# Side-chain replacements in a nanobody against a RidA family protein

Target, a RidA family protein from Eubacteriales: MAIRRFESNGRYSKVVEHNGILYISGQVCKDPSGDIKAQTAQTLERIEEALLKYGSDKEHMLSATVYIKDMALFKEMNSVYDAWVVKDNEPARACVEAKLASPSILVEISCIAAVK

Starting nanobody: QVQLVESGGGLVQAGGSLRLSCAASGSIFSTFSDGWYRQAPGKERELVAAILSSGSTYYADSVKGRFTISRDNAKNTVYLQMNSLKPEDTAVYYCNFFALTRERGKTVAGEYWGKGTPVTVSS

The site was mostly helical. One target helix presented Lys37, Ala38, Ala41 and Gln42, then the acidic Glu45, Glu48 and Glu49, then Leu52. A second helical segment supplied Val80, Ala83 and Trp84, and a loop supplied Lys58. Residues are numbered sequentially along each chain, without an antibody numbering scheme.

All structures and binding changes came from computation, and none was measured in the laboratory. Each variant was built on, and compared with, the best design so far, called the incumbent.

## 1. S33D, Y58F and A109I

In the binder, Ser33 (CDR1) hydrogen-bonded to target Glu48, Tyr58 (CDR2) lay against target Leu52, and Ala109 (CDR3) touched target Val80. Replacing all three gave a large predicted loss, with no reliable binding pose. An aspartate beside Glu48 may have been repelled, but the replacements could not be judged separately.

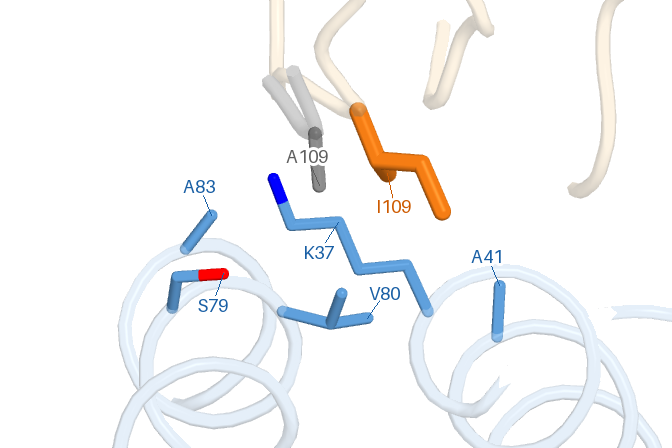
A109I near target Val80 and Ala83, with the old side chain gray, the new one orange and target residues blue. The close-ups each come from a single predicted structure, whose polar contacts are dashed; the description keeps to bonds found in a majority of the models.

## 2. S53L

Binder Ser53, in CDR2, hydrogen-bonded to target Glu45 through both backbone and side chain. Leucine was predicted to weaken binding. Only the backbone bond survived, while binder Phe32 lost contact with Glu45 and Ser33 lost its bond to Glu48. The small hydroxyl probably secured the carboxylate in a way that a hydrocarbon could not.

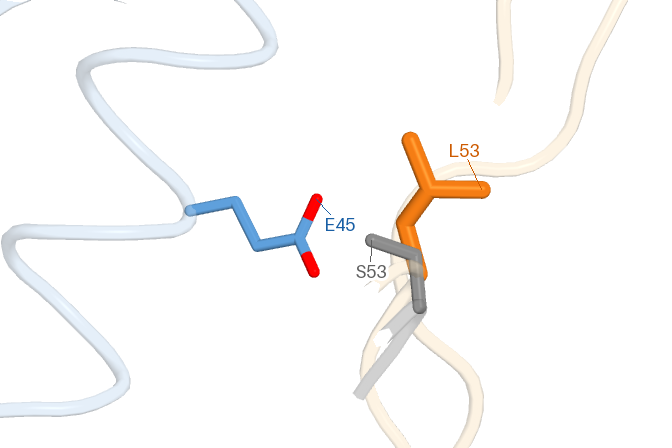
S53L beside target Glu45.

## 3. D34K

Binder Asp34, in CDR1, had no persistent target contact. Reversing its charge was computed to be favorable, and this variant became the incumbent. Lys34 made no persistent contact either, and binder Ser33 lost its bond to target Glu48, so contacts did not explain the gain. Longer-range attraction to the acidic helix was one possibility.

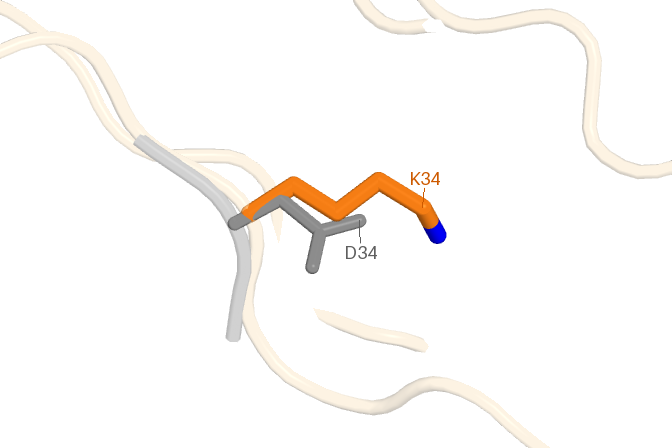
D34K, with no target residue close enough to be drawn.

## 4. E103V

Binder Glu103, in CDR3, also lacked a lasting target contact. Valine was predicted to be neutral and was not kept. It found no partner either, suggesting that removing a negative charge was not useful everywhere.

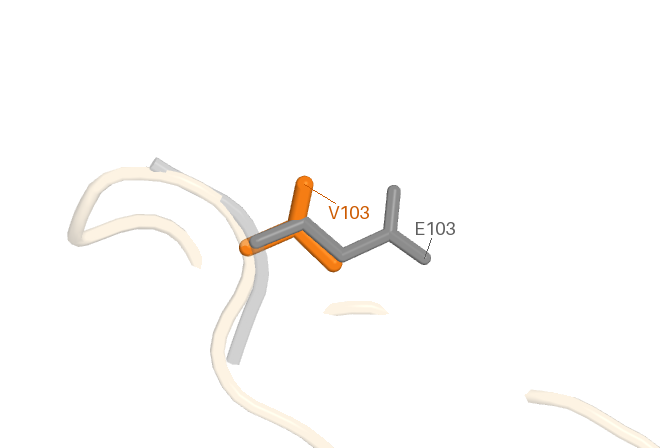
E103V, with no target residue within drawing range.

## 5. S33G, F98V and G110F

Binder Ser33 made a backbone hydrogen bond to target Glu45. In CDR3, Phe98 covered target Ala41, Val80, Ala83 and Trp84, while Gly110 grazed Ala83. The variant ranked far lower and had no dependable pose. Shrinking Phe98 may have uncovered a hydrophobic patch, although the other replacements could also have been responsible.

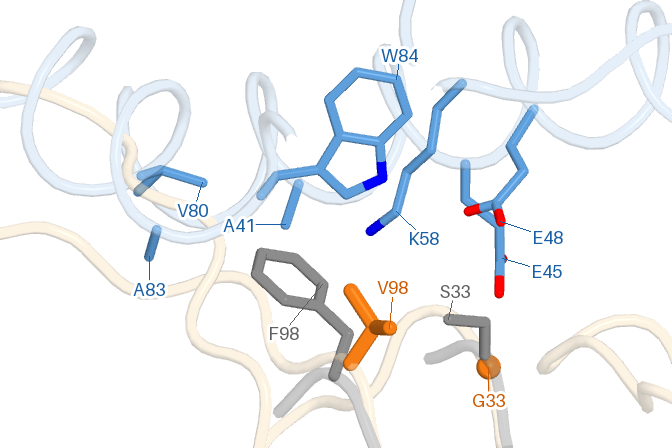
F98V and S33G with target Ala41, Glu45, Glu48, Val80, Ala83 and Trp84.

## 6. L52H

The binder's Leu52, in CDR2, rested against target Glu45 and Glu49. Histidine was predicted to be strongly deleterious. The nanobody adopted a different pose, in which His52 hydrogen-bonded to Glu49 and packed against it and target Leu52 and Lys53. The polar ring apparently favored another arrangement, whose new bond did not compensate for the original fit.

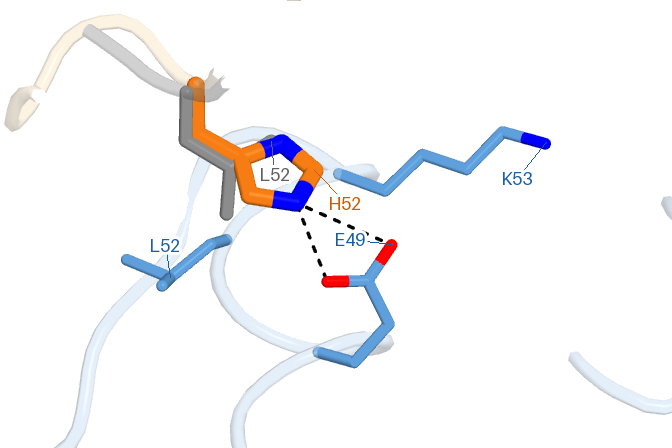
L52H with target Glu49, Leu52 and Lys53.

## 7. S53E

Binder Ser53 still held target Glu45 by two hydrogen bonds. Glutamate produced a large predicted loss. Like leucine, it kept only the backbone bond, and its negative charge next to Glu45 probably added a further penalty.

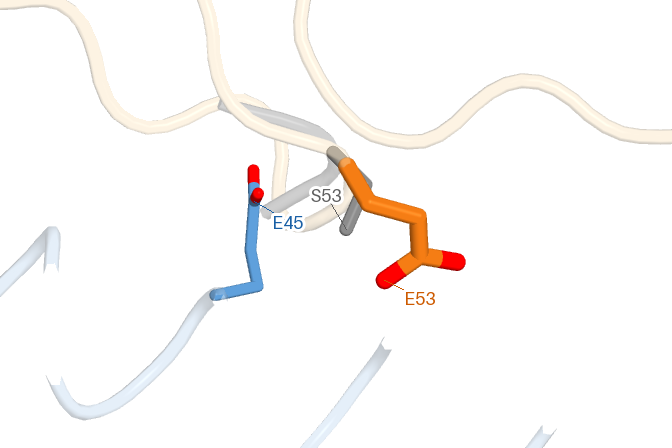
S53E next to target Glu45.

## 8. F32L, F98M and L100G

Binder Phe32 (CDR1) touched target Ala41, Gln42 and Glu45, Phe98 spanned both helical segments, and Leu100 (CDR3) covered target Ala38 and Ala41. The combination was computed to be highly unfavorable, and no trustworthy pose emerged. Trimming three hydrophobic side chains around Ala41 plausibly removed too much packing at once.

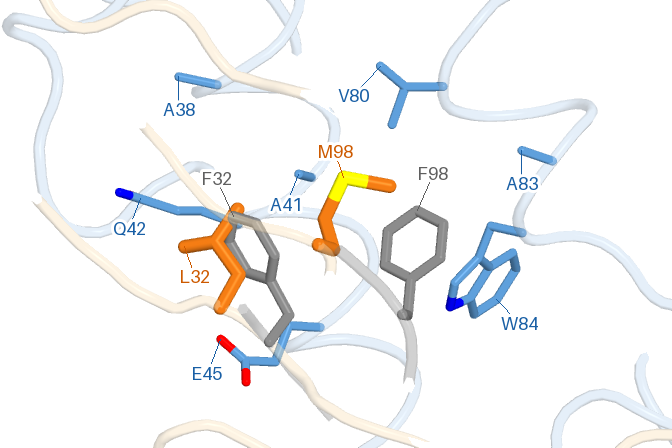
F32L and F98M with target Ala38, Ala41, Gln42, Glu45, Val80, Ala83 and Trp84.

## 9. S33K, L52N and Y58R

Binder Ser33 bonded to target Glu45 through its backbone, binder Leu52 lay on Glu45 and Glu49, and Tyr58 met the target's Leu52. The replacements were predicted to weaken binding greatly, leaving the pose unresolved. Two added positive charges did not suffice on this acidic face, perhaps because nonpolar packing was sacrificed.

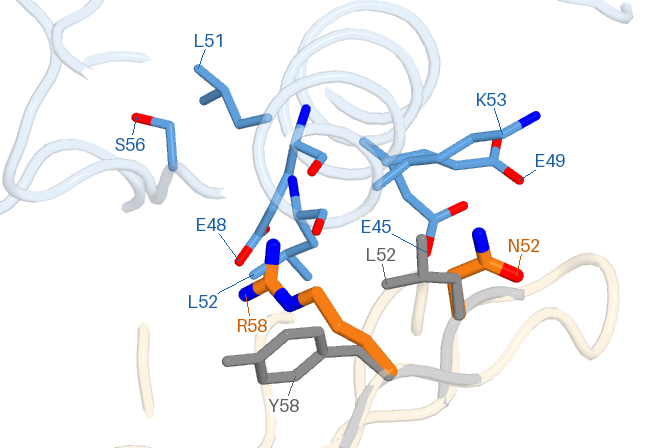
Y58R and L52N near target Glu45, Glu48, Glu49, Leu52 and Lys53.

## 10. E111T

Binder Glu111, in CDR3, formed a salt bridge with target Lys58. Threonine brought a predicted gain and joined D34K in the incumbent. Thr111 hydrogen-bonded to the backbone of target Ala83. Binder Ser33 regained its bond to Glu48, while Phe98 lost contact with Ala83. A short, uncharged side chain may have fitted this edge better, and the salt bridge proved dispensable in the model.

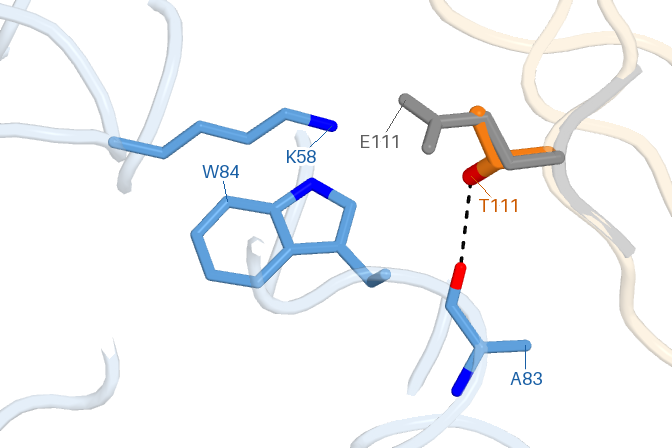
E111T with target Lys58, Ala83 and Trp84.

## 11. S53A, T107P and A109L

Binder Ser53 was doubly bonded to target Glu45, Thr107 (CDR3) packed against target Lys37 and bonded to it through the backbone, and Ala109 touched Val80. This variant ranked much lower.

Ala53 kept only its backbone bond, Pro107 had no stable contact, and Leu109 still met Val80. Binder Ser33 lost both its bonds and Phe32 left Gln42. New contacts, including a salt bridge from binder Arg45 to target Glu59, did not compensate. Losing the serine hydroxyl and the backbone NH that proline lacks may both have mattered.

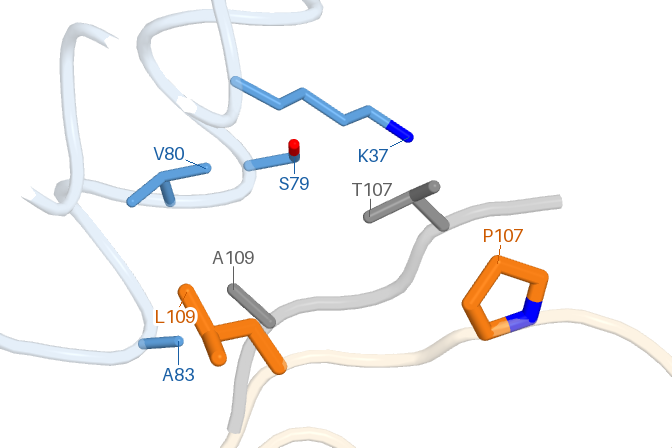
A109L and T107P with target Lys37, Ser79, Val80 and Ala83.

## 12. S33T, S56D and T111I

Binder Ser33 bonded to target Glu45 and Glu48, Ser56 (CDR2) to Glu49, and Thr111 to the Ala83 backbone. Together the replacements were predicted to be neutral, so the incumbent stayed. Thr33 made two bonds to Glu45, Asp56 sat near the like-charged Glu49, and Ile111 packed against target Trp84. Gains and penalties may have cancelled.

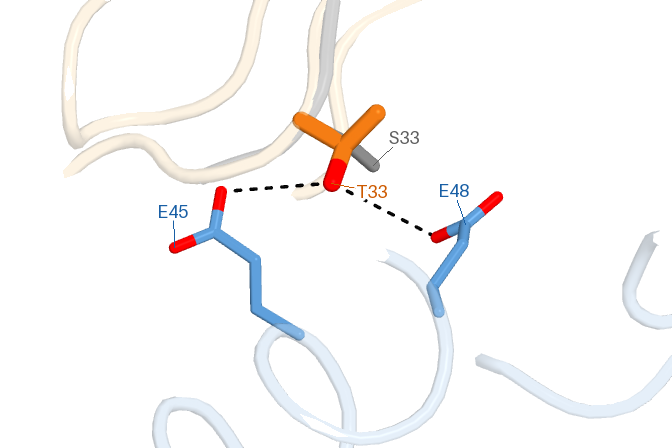
S33T beside target Glu45 and Glu48.

## 13. S33I, L52F and Y58H

Binder Ser33 again started with bonds to target Glu45 and Glu48, binder Leu52 lay on Glu45 and Glu49, and Tyr58 touched target Leu52. The combination was predicted to be beneficial, and all three replacements entered the incumbent.

Ile33 kept the backbone bond to Glu45 and packed against Glu48. Phe52 retained both glutamate contacts and reached target Leu52, which His58 and the binder's framework Leu47 also touched. Binder Phe98 gained contact with target Leu44. Broader nonpolar packing, including over the glutamates' methylene groups, was a likely explanation, though no replacement could be credited alone.

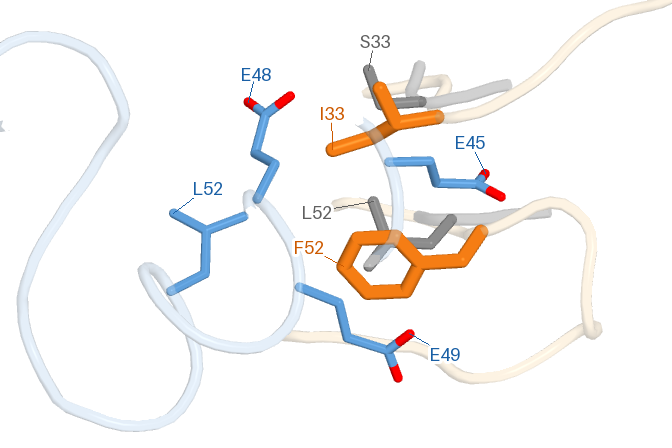
L52F and S33I with target Glu45, Glu48, Glu49 and Leu52.

## 14. F32L

Binder Phe32 lay against target Ala41, Gln42 and Glu45. Leucine left predicted binding essentially unchanged and was not adopted. It kept all three contacts, while binder Ile33 exchanged its backbone bond to Glu45 for packing. An aromatic ring therefore seemed unnecessary here, and F32L alone was unlikely to explain variant 8.

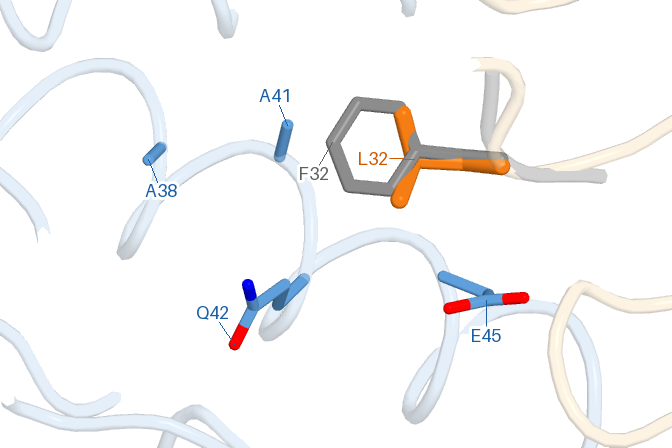
F32L with target Ala38, Ala41, Gln42 and Glu45.

## 15. L100W

Binder Leu100 covered target Ala38 and Ala41. Tryptophan was computed to be unfavorable. It touched Lys37, Ala41 and Val80, but binder Phe32 lost Gln42 and Glu45, and Ile33 traded its backbone bond to Glu45 for packing. The bulky indole probably displaced CDR1.

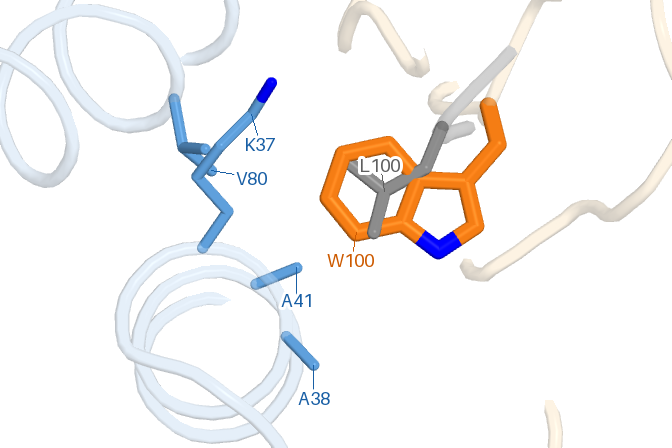
L100W with target Lys37, Ala38, Ala41 and Val80.

## 16. F32L, F52Y and A109L

Binder Phe32 met target Ala41, Gln42 and Glu45, Phe52 met Glu45, Glu49 and Leu52, and Ala109 met Val80. The result was a large predicted loss with no credible pose. Because F32L alone had been neutral, suspicion fell on the added hydroxyl at 52, the added bulk at 109, or an interaction among the replacements.

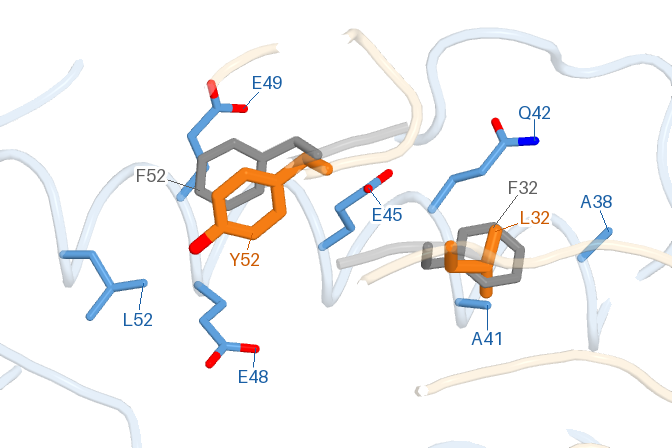
F32L and F52Y along the target helix from Ala38 to Leu52.

## 17. F52W, S56R and G110W

Binder Phe52 packed against target Glu45, Glu49 and Leu52, while Ser56 only brushed Glu49 and Gly110 only brushed Ala83. These replacements were predicted to be severely deleterious, and no pose could be assigned with confidence. Three enlarged side chains may have crowded the interface.

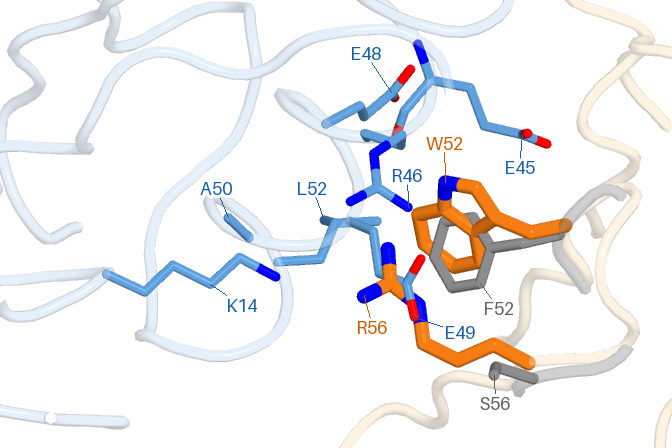
F52W and S56R near target Glu45, Arg46, Glu48, Glu49 and Leu52.

## The final design and the target's preferences

Variant 13 was the best design, carrying S33I, D34K, L52F, Y58H and E111T. It ranked far higher than the starting nanobody, and its interface was predicted with confidence.

Final sequence: QVQLVESGGGLVQAGGSLRLSCAASGSIFSTFIKGWYRQAPGKERELVAAIFSSGSTHYADSVKGRFTISRDNAKNTVYLQMNSLKPEDTAVYYCNFFALTRERGKTVAGTYWGKGTPVTVSS

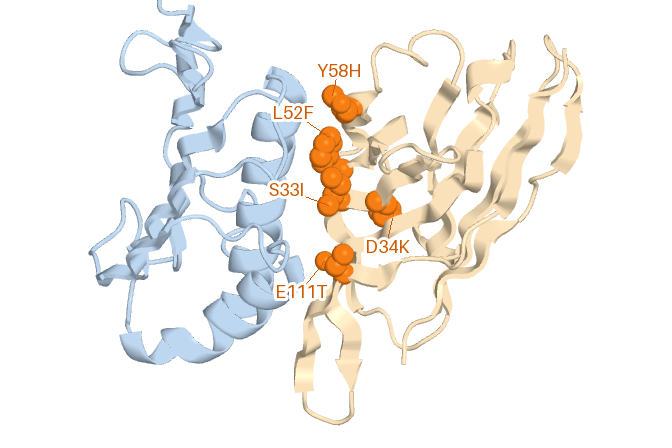
The final complex, with the target pale blue, the binder pale orange and side chains that differ from the start as orange spheres.

Along the target's acidic helix, the predictions favored one precise polar contact amid nonpolar packing. Binder Ser53 supplied a small hydroxyl for Glu45, while Ile33, Phe52 and His58, favored as a set, covered the stretch from Glu45 to Leu52 alongside Leu47.

Around target Ala41, the favored arrangement had phenylalanine or leucine at binder position 32, leucine at 100, and Phe98 reaching Leu44 and Trp84. Binder Thr107 held target Lys37, and the small Ala109 met Val80, although positions 98, 107 and 109 were never varied alone. Lysine was preferred to aspartate at binder position 34, and threonine to glutamate at 111.

The predictions argued against leucine or glutamate at binder position 53, histidine at 52 and tryptophan at 100. With less certainty, since these appeared only in combinations, they also disfavored shrinking Phe98, placing proline at 107 and enlarging 109 or 110.